Antibody Fv variants against Xylella fastidiosa UPF0102 protein Xfasm12_1748

Target sequence: MLNRRDCGAAVEVAARRHLERAGLRWLASNVCFRGGELDLVMYDVMSVVFVEVRYRQQESHGSAAQSVDRRKRRKLVMAAQLFLQRHPFLAQVPCRFDVVEGAGRPLQLHWIRDAFRLDDC

Starting binder: VH: QVQLQQSGPRLVRPSQTLSLTCAISGDSVSRDHIQWSWIRQSPSRGLEWLGRTYYSVKWYNDYAVSVKSRITVNPDTSRNQFTLQLNSVTPEDTALYYCARGLERYTELSPAFAYWGQGTLVTVSS VL: QSALTQPASVSGSPGQSITISCTGTSSDVKRSGNVSWYQQHPDKAPKVLLYEVSKRPSGVSSRFSGSKSGNTASLTISGLQAEDQADYHCSSPASIDTIVFGGGTKLTVL

Modelled complex:
Amino acid sequence: MLNRRDCGAAVEVAARRHLERAGLRWLASNVCFRGGELDLVMYDVMSVVFVEVRYRQQESHGSAAQSVDRRKRRKLVMAAQLFLQRHPFLAQVPCRFDVVEGAGRPLQLHWIRDAFRLDDC
Amino acid sequence: QVQLQQSGPRLVRPSQTLSLTCAISGDSVSRDHIQWSWIRQSPSRGLEWLGRTYYSVKWYNDYAVSVKSRITVNPDTSRNQFTLQLNSVTPEDTALYYCARGLERYTELSPAFAYWGQGTLVTVSS
Amino acid sequence: QSALTQPASVSGSPGQSITISCTGTSSDVKRSGNVSWYQQHPDKAPKVLLYEVSKRPSGVSSRFSGSKSGNTASLTISGLQAEDQADYHCSSPASIDTIVFGGGTKLTVL
């Protein structure tokens, strides 16, 4: 059985592929800043999409609605702002935050579009 | 270990199509997210990125605005190569043409061009 | 009219440090975190020296370093050597799907 790191990496690759099959263009993965990290950055027809990828090892109901807590959201917003500062051509288009949750065996992916906004922190 | 070998004609008449081929060894043209580009160089314009192709679930093409109406970059997975076609050439298309591959590790929007072909000087003249 | 401006030429003596600038002139290329630098000797293909502003590929001398401040990226060559005489090019993404080069800088080693 894969350890937590291996499972997390596999879920991130599966999430990237899932979003690409849905028509999003991959821009970056695992972008690190002081105080935060972006799991996936995608592009969806005039929008930058910051994607948090999560893995849940056991069954649960309503887990897709249990999204990123307030402190994690704040870190993600800060990292997204730093990313946009590095890529000014992207700062002129809308952005959103999505969540992809992987769970179960075989792996099942649940994609939550527009899971939170910049001002939900 | 990755090597890019270019081929194609060195003289093209105005209004015709310039066609160049870049053969790849030590890598695959369809390798996930690896970007394959054409870049040209002339005294008047310096280095000019023309376009790219890459595979990521599907094939993508991106082209520079200056040539977008005339350019096609095509992969050929069976021969492990990619091609440049530039239509309706004029003497201003006279340049040294390079094919190039980006770095393997790409966590940013565009690659650094780490591998280059040997270059093909193409003259557009009657 | 490049979106990236480089000085046309710079010069230095052996052993000195020199700096070549690359300045974004449009809002799309300003502050890019993906500036790369290339060295090109006569009749040779460009060779990547730096990527992502300051990262060096394997095999590139630590005499080559990069930095960025505001809209300007800089290539610094320390301990200048005769073999450093070449053209130097910067590059940056201009949009999600386009890349631009600076006009190039000829370095002369006196």
């Amino acid at each position: 059985m894969l350890n937590r790191r291996d499972c997390g990496a596999a879920v991130e690759v599966a999430a990237r592929r899932h979003l690409e099959r849905a028509g999003l263009r991959w821009l970056a993965s695992n972008v690190c800043f002081r105080g935060g990290e972006l799991d996936l950055v995608m592009y969806d027809v005039m929008s930058v999409v910051f994607v948090e990828v999560r893995y849940r090892q056991q069954e649960s109901h309503g887990s897709a609605a249990q999204s990123v807590d307030r402190r994690k959201r704040r870190k993600l917003v800060m990292a997204a702002q730093l990313f946009l500062q590095r890529h000014p051509f992207l700062a002129q288009v809308p952005c959103r935050f999505d969540v992809v949750e992987g769970a179960g065996r075989p792996l099942q992916l649940h994609w939550i579009r527009d899971a939170f906004r910049l001002d939900d922190c | 270990q990755v090597q890019l070998q270019q081929s194609g004609p060195r003289l093209v008449r105005p209004s015709q199509t310039l066609s160049l081929t870049c053969a790849i060894s030590g890598d695959s043209v369809s390798r996930d997210h690896i970007q394959w580009s054409w870049i040209r160089q002339s005294p008047s314009r310096g280095l000019e990125w023309l376009g790219r192709t890459y595979y990521s679930v599907k094939w993508y093409n991106d082209y520079a605005v200056s040539v977008k109406s005339r350019i096609t970059v095509n992969p050929d997975t069976s021969r492990n190569q990619f091609t440049l076609q530039l239509n309706s050439v004029t003497p201003e298309d006279t340049a040294l043409y390079y094919c190039a591959r980006g770095l393997e590790r790409y966590t940013e929007l565009s690659p650094a061009f780490a591998y280059w072909g040997q270059g093909t000087l193409v003259t557009v003249s009657s | 009219q490049s979106a990236l401006t480089q000085p046309a030429s710079v010069s230095g003596s052996p052993g000195q440090s020199i700096t070549i600038s690359c300045t974004g002139t449009s809002s799309d290329v300003k502050r890019s975190g993906n500036v790369s630098w290339y060295q090109q000797h006569p009749d040779k293909a460009p060779k990547v020296l730096l990527y992502e502003v300051s990262k060096r590929p394997s095999g590139v001398s630590s005499r080559f370093s990069g930095s960025k401040s505001g809209n300007t990226a800089s290539l610094t060559i320390s301990g200048l050597q005769a073999e450093d005489q070449a053209d130097y090019h910067c590059s940056s993404p201009a949009s999600i799907d386009t890349i631009v080069f600076g006009g190039g800088t000829k370095l002369t080693v006196l």

The site covered a charged helix (R16, R17, E20, R21), strand residues R25 to V31 and Y43, and a largely helical patch from F83 to Q92. Binder residues are marked HC (heavy chain) or LC (light chain), unmarked residues are the target's, and numbering is sequential along each chain. All structures and effects on binding were computed, not measured.

1. HC S56A with HC Y106N was predicted to favor binding. In CDR-H2, the alanine gave up a hydrogen bond to E20. In CDR-H3, the tyrosine had rested against W26, whereas the asparagine lay lightly along L27, A28 and S29, and HC L109 gained contact with F83. The smaller residue may have let the loop settle along the strand. The pair became the running best.

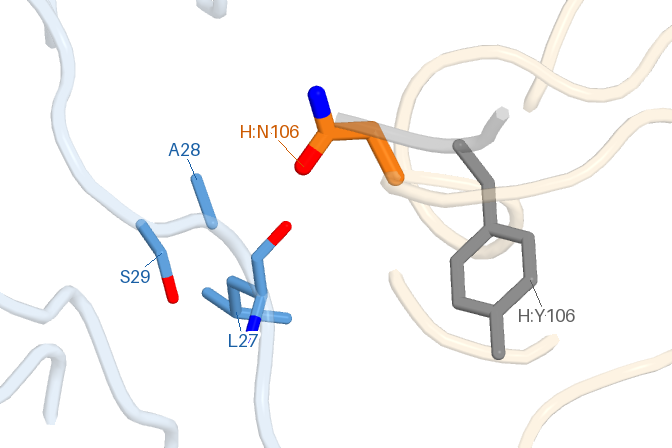
HC Y106N beside L27, A28 and S29, with the old side chain gray, the new one orange and target residues blue. In every panel, a dashed line is a polar contact in that particular model; the discussion ignores those that don't recur across predictions.

2. The binder was changed by HC L109A and LC S32F, and severe impairment of predicted binding followed. The CDR-H3 leucine had contacted L27, F83, H87 and F89, while the CDR-L1 serine had grazed P88. The variant could not be placed reliably, so lost hydrophobic packing was only a plausible cause. Both changes were dropped.

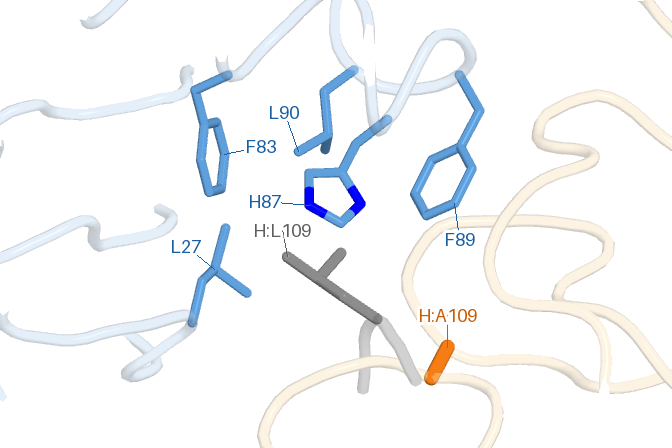
HC L109A overlaid on the earlier pose, with L27, F83, H87 and F89.

3. The point about HC Y60D with HC N106Y was that it weakened the modelled interaction. Aspartate in CDR-H2 lost the tyrosine's packing on R25, and the restored HC Y106 only brushed W26 instead of following L27 to S29. A new salt bridge from HC E108 to R25 apparently did not compensate. The running best stood.

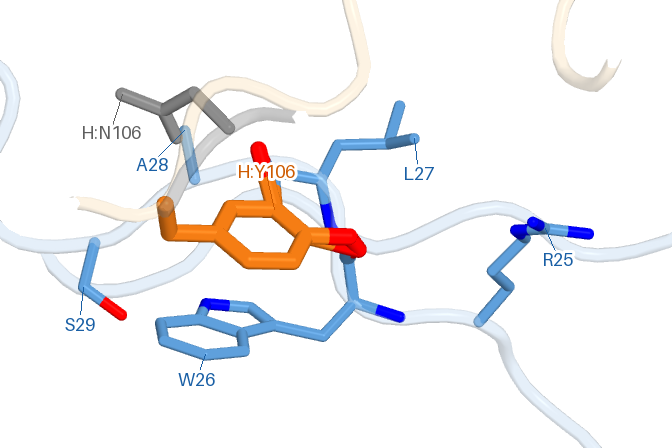
HC N106Y beside the strand from R25 to S29.

4. The effect of HC E108A with LC P93L on predicted binding was positive. Where glutamate had skimmed W26 and L27, alanine packed on both and made a backbone-to-backbone hydrogen bond with L27. HC N106 also bonded to the S29 backbone, suggesting that a small side chain let CDR-H3 draw closer to the strand. In CDR-L3, leucine contacted F89 as proline had. Both changes were carried forward.

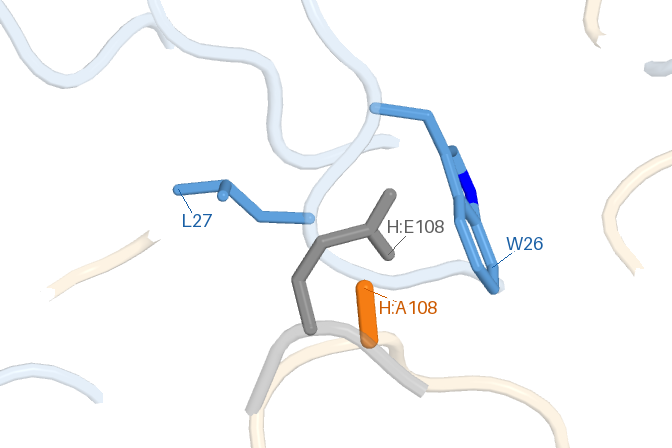
HC E108A beside W26 and L27.

5. HC N106S with LC S32L disfavored binding in the prediction. Serine lost the asparagine's hydrogen bonds to S29, perhaps being too short to anchor the loop there, and HC T107 came away from A28. LC L32 stayed as marginal to P88 as its predecessor. Neither change was kept.

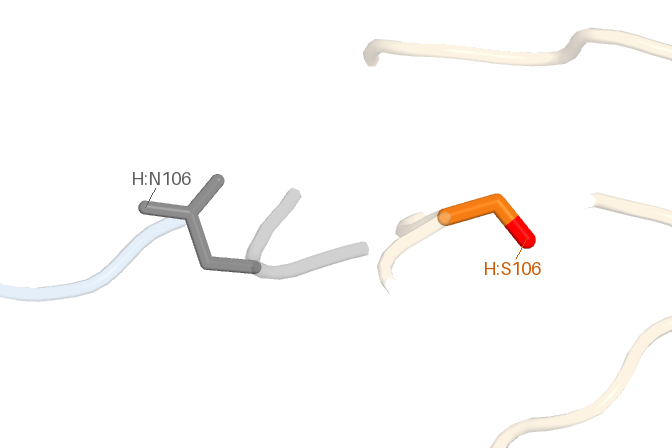
HC N106S, with no target residue near enough to draw.

6. After HC A108P and HC F113L were introduced, predicted binding was impaired. Proline, which has no backbone NH to donate, lost the hydrogen bond with L27 and only grazed the strand. The bonds from HC N106 to S29 went too, consistent with disrupted backbone pairing. HC position 113 made no lasting target contact with either residue. The pair was dropped.

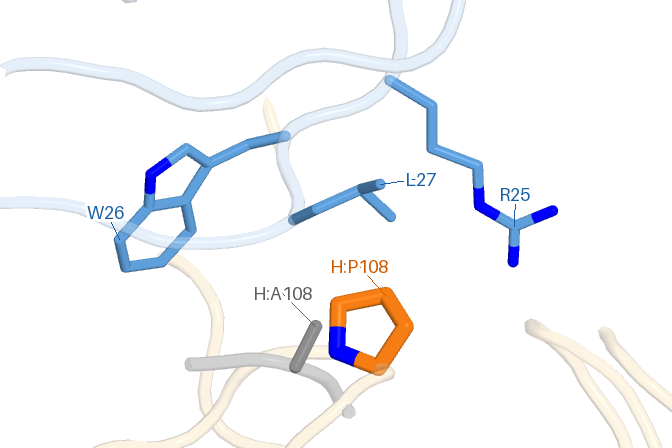
HC A108P beside R25, W26 and L27.

7. HC D32Q with HC R105V weakened the computed interaction. The CDR-H1 aspartate had formed salt bridges with R16 and R17, which neutral glutamine could not replace. Valine lost a faint contact with W26, and HC A108 stopped packing on L27. Lost charge pairing may have contributed. The running best was unchanged.

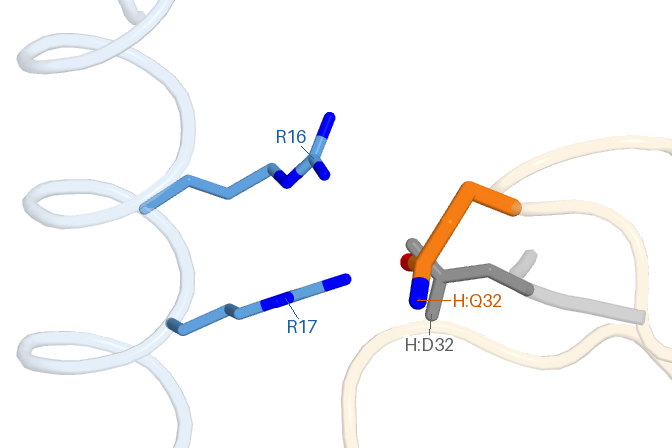
HC D32Q beside R16 and R17.

8. The effect of HC R105S with LC L93P on modelled binding was positive. Serine brushed W26 as arginine had, and the restored proline touched F89 more lightly than leucine. LC S32 gained a hydrogen bond to H87, and HC L109 exchanged F83 for F89. Removing a positive charge near an arginine-rich site may also have helped. This variant became the running best.

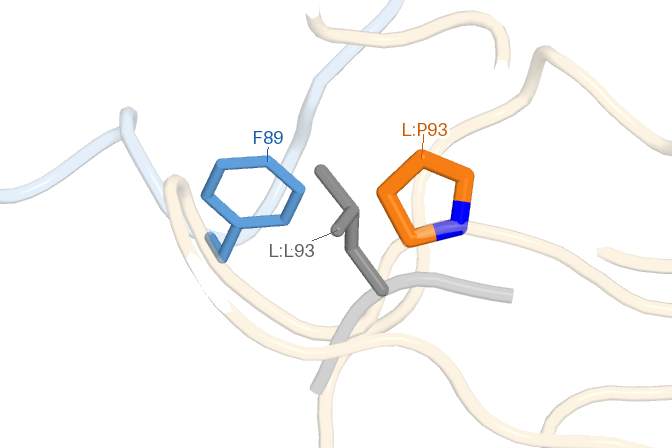
LC L93P beside F89.

9. LC R31L with LC S32Y, both within CDR-L1, was predicted to disfavor binding. Leucine lost the arginine's light contacts with P88 and F89. Tyrosine packed against those two residues but forfeited the serine's hydrogen bond to H87, so the extra packing apparently fell short of what was lost. Both were set aside.

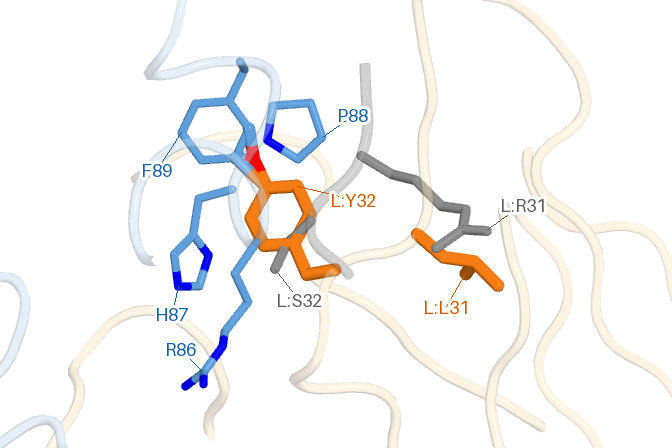
LC S32Y and LC R31L beside R86, H87, P88 and F89.

10. The binder was changed by LC K30R and LC D97G, and impairment of predicted binding followed. Lysine had lain against P88 and F89, whereas arginine, despite its equal charge, only skimmed P88. LC position 97 remained marginal to R25, and LC S32 lost its bond to H87, suggesting a looser CDR-L1 fit. The running best stood.

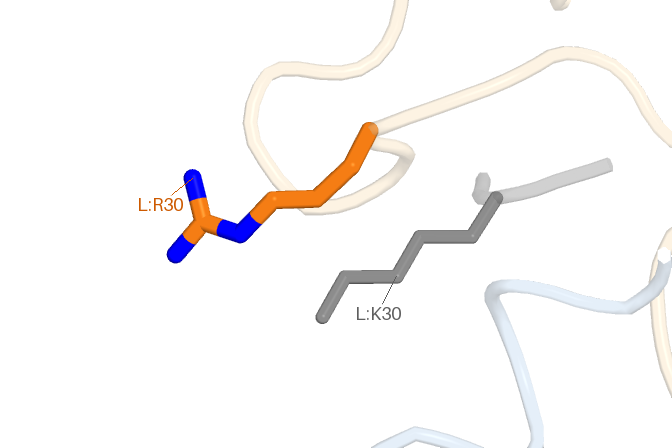
LC K30R, with no target residue near enough to draw.

11. HC D32Q with LC G33W left the modelled interaction about as strong as before. The salt bridges to R16 and R17 disappeared, as did the bond from LC S32 to H87. Tryptophan kept the glycine's backbone hydrogen bond with R86 and added packing on that residue. Gains and losses may have cancelled, though neither change was tested alone. Neither was adopted.

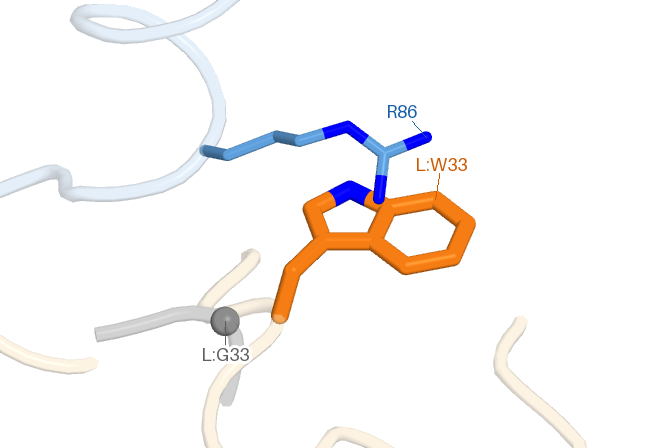
LC G33W beside R86.

12. The effect of LC S95I with LC I96F on predicted binding was negative. LC position 95 still only grazed F89. Phenylalanine retained contact with L27 and Y43 and reached R25, but CDR-L1 lost its hydrogen bonds to R86 and H87. Extra bulk in CDR-L3 may have displaced the neighboring loop. The pair was dropped.

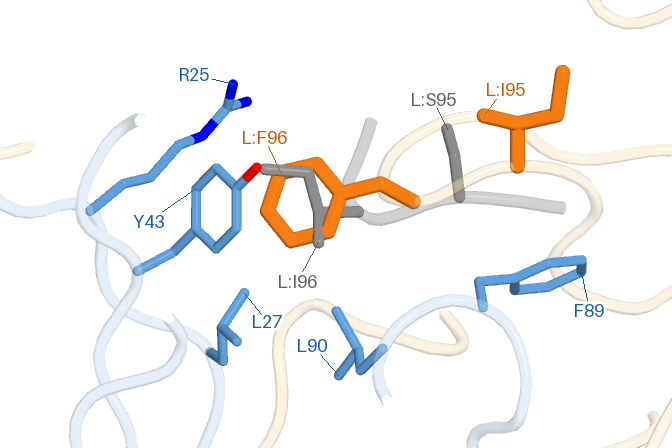
LC I96F and LC S95I with R25, L27, Y43 and F89.

13. HC H33V with HC S105F strongly disfavored computed binding. The CDR-H1 histidine had contacted R16 and W26 and hydrogen-bonded to E20, while the serine had only brushed W26. No dependable binding geometry emerged. Valine's inability to make that bond, crowding by phenylalanine, or both could have been responsible. Neither change was kept.

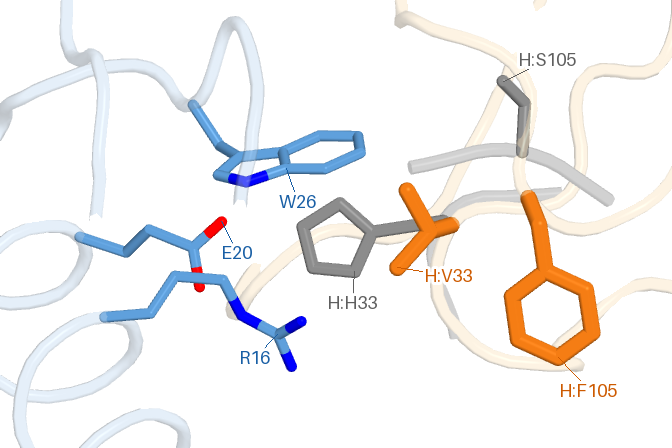
HC H33V and HC S105F overlaid on the earlier pose, with R16, E20 and W26.

14. The binder was changed by HC G102T and LC R31I, with essentially no net effect on predicted binding. HC position 102 had no persistent target contact before or after. LC position 31 went from grazing P88 and F89 to grazing P88 alone, consistent with a peripheral role. The running best was retained.

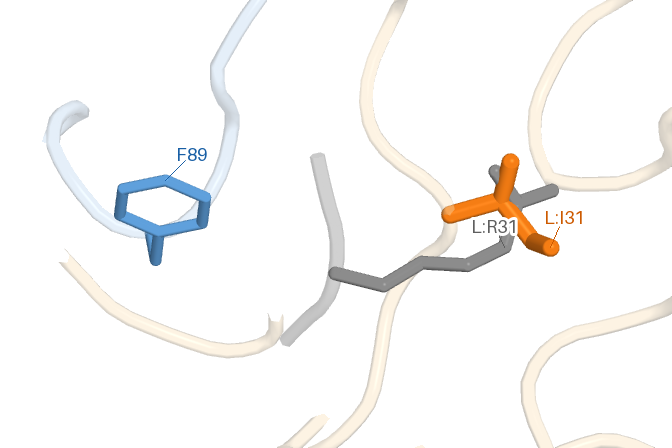
LC R31I beside F89.

15. The point about HC L109Y with LC A94Y was that it greatly weakened the modelled interaction. HC Y109 kept the leucine's contacts with L27, H87 and F89 and added a hydrogen bond to H87, while LC Y94 lost a faint contact with F89. However, HC T107 lost its hold on L27 and A28, and LC S32 its bond to H87. The larger rings may have unseated their neighbors. Both were discarded.

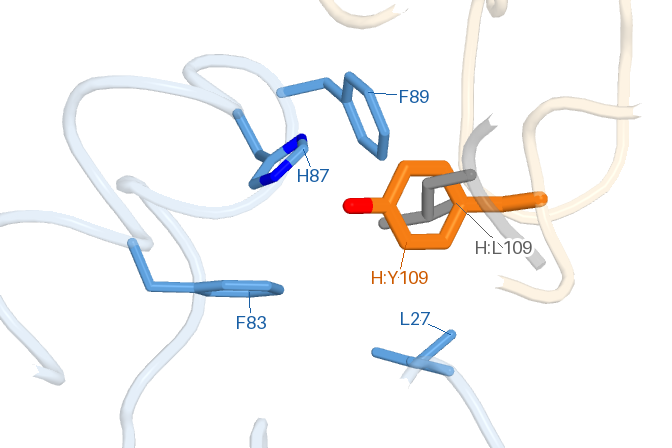
HC L109Y among L27, F83, H87 and F89.

16. The effect of HC Y60Q with HC L109H on predicted binding was strongly negative. Glutamine lost the packing on R25. Histidine kept H87 but lost L27 and F89, suggesting that a polar ring suited this hydrophobic patch poorly. The running best stood.

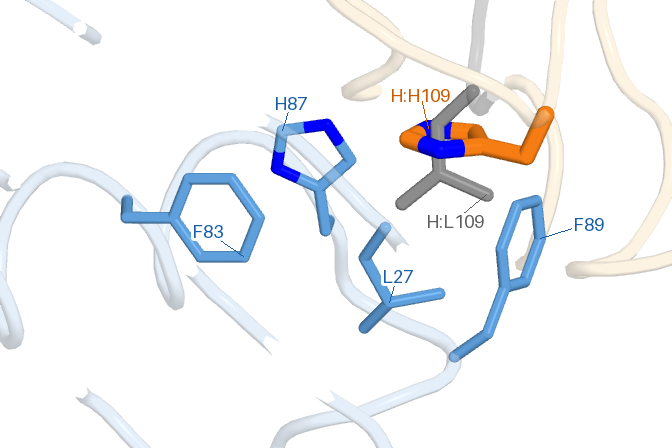
HC L109H among L27, F83, H87 and F89.

17. HC L109V with LC S32Q was predicted to disfavor binding. Valine still reached L27, H87 and F89, while glutamine traded the serine's hydrogen bond to H87 for contact with F89. The lost bond or a looser fit of the shorter valine could have accounted for the decline. Neither change was kept.

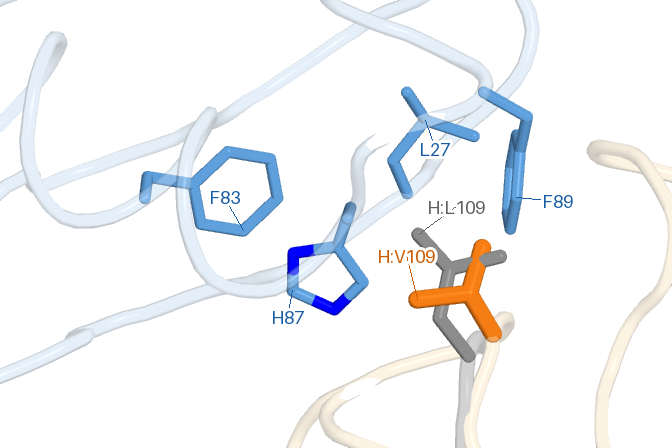
HC L109V among L27, F83, H87 and F89.

The best design overall came from trial 8. It ranked far above the start in predicted binding and had a confidently modelled interface. It carried HC S56A, HC R105S, HC Y106N and HC E108A, with the light chain back at its starting sequence.

Final binder: VH: QVQLQQSGPRLVRPSQTLSLTCAISGDSVSRDHIQWSWIRQSPSRGLEWLGRTYYAVKWYNDYAVSVKSRITVNPDTSRNQFTLQLNSVTPEDTALYYCARGLESNTALSPAFAYWGQGTLVTVSS VL: QSALTQPASVSGSPGQSITISCTGTSSDVKRSGNVSWYQQHPDKAPKVLLYEVSKRPSGVSSRFSGSKSGNTASLTISGLQAEDQADYHCSSPASIDTIVFGGGTKLTVL

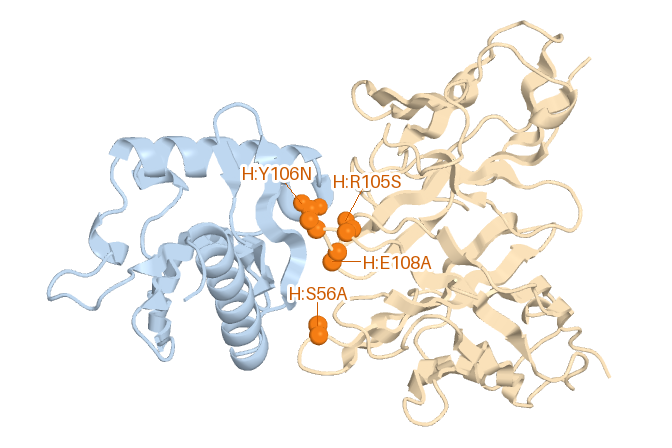
The final complex, with the target pale blue, the binder pale orange and side chains differing from the start as orange spheres.

Because changes came in pairs, preferences at single positions remained inferences. The predictions favored a CDR-H3 lying close along the target strand, with HC N106 bonded to the S29 backbone, and HC T107 and a small HC A108 bonded to the L27 backbone. Serine suited HC position 105. At HC position 109 they favored leucine, bridging L27, H87 and F89; variants with valine fared worse, and those with alanine, histidine or tyrosine far worse.

Around this core, the favored design met R16 and R17 with acidic HC D32, E20 and W26 with the polar ring of HC H33, and R25 with HC Y54, HC Y60 and acidic HC D62. The light chain supplied LC K30 against P88 and F89, a small polar LC S32 at H87, a backbone bond from LC G33 to R86, and aliphatic LC I96 against L27 and Y43. The predictions argued against proline or glutamate at HC position 108, tyrosine or serine at HC position 106, and larger residues at LC positions 32 and 96, where added packing tended to come with lost hydrogen bonds.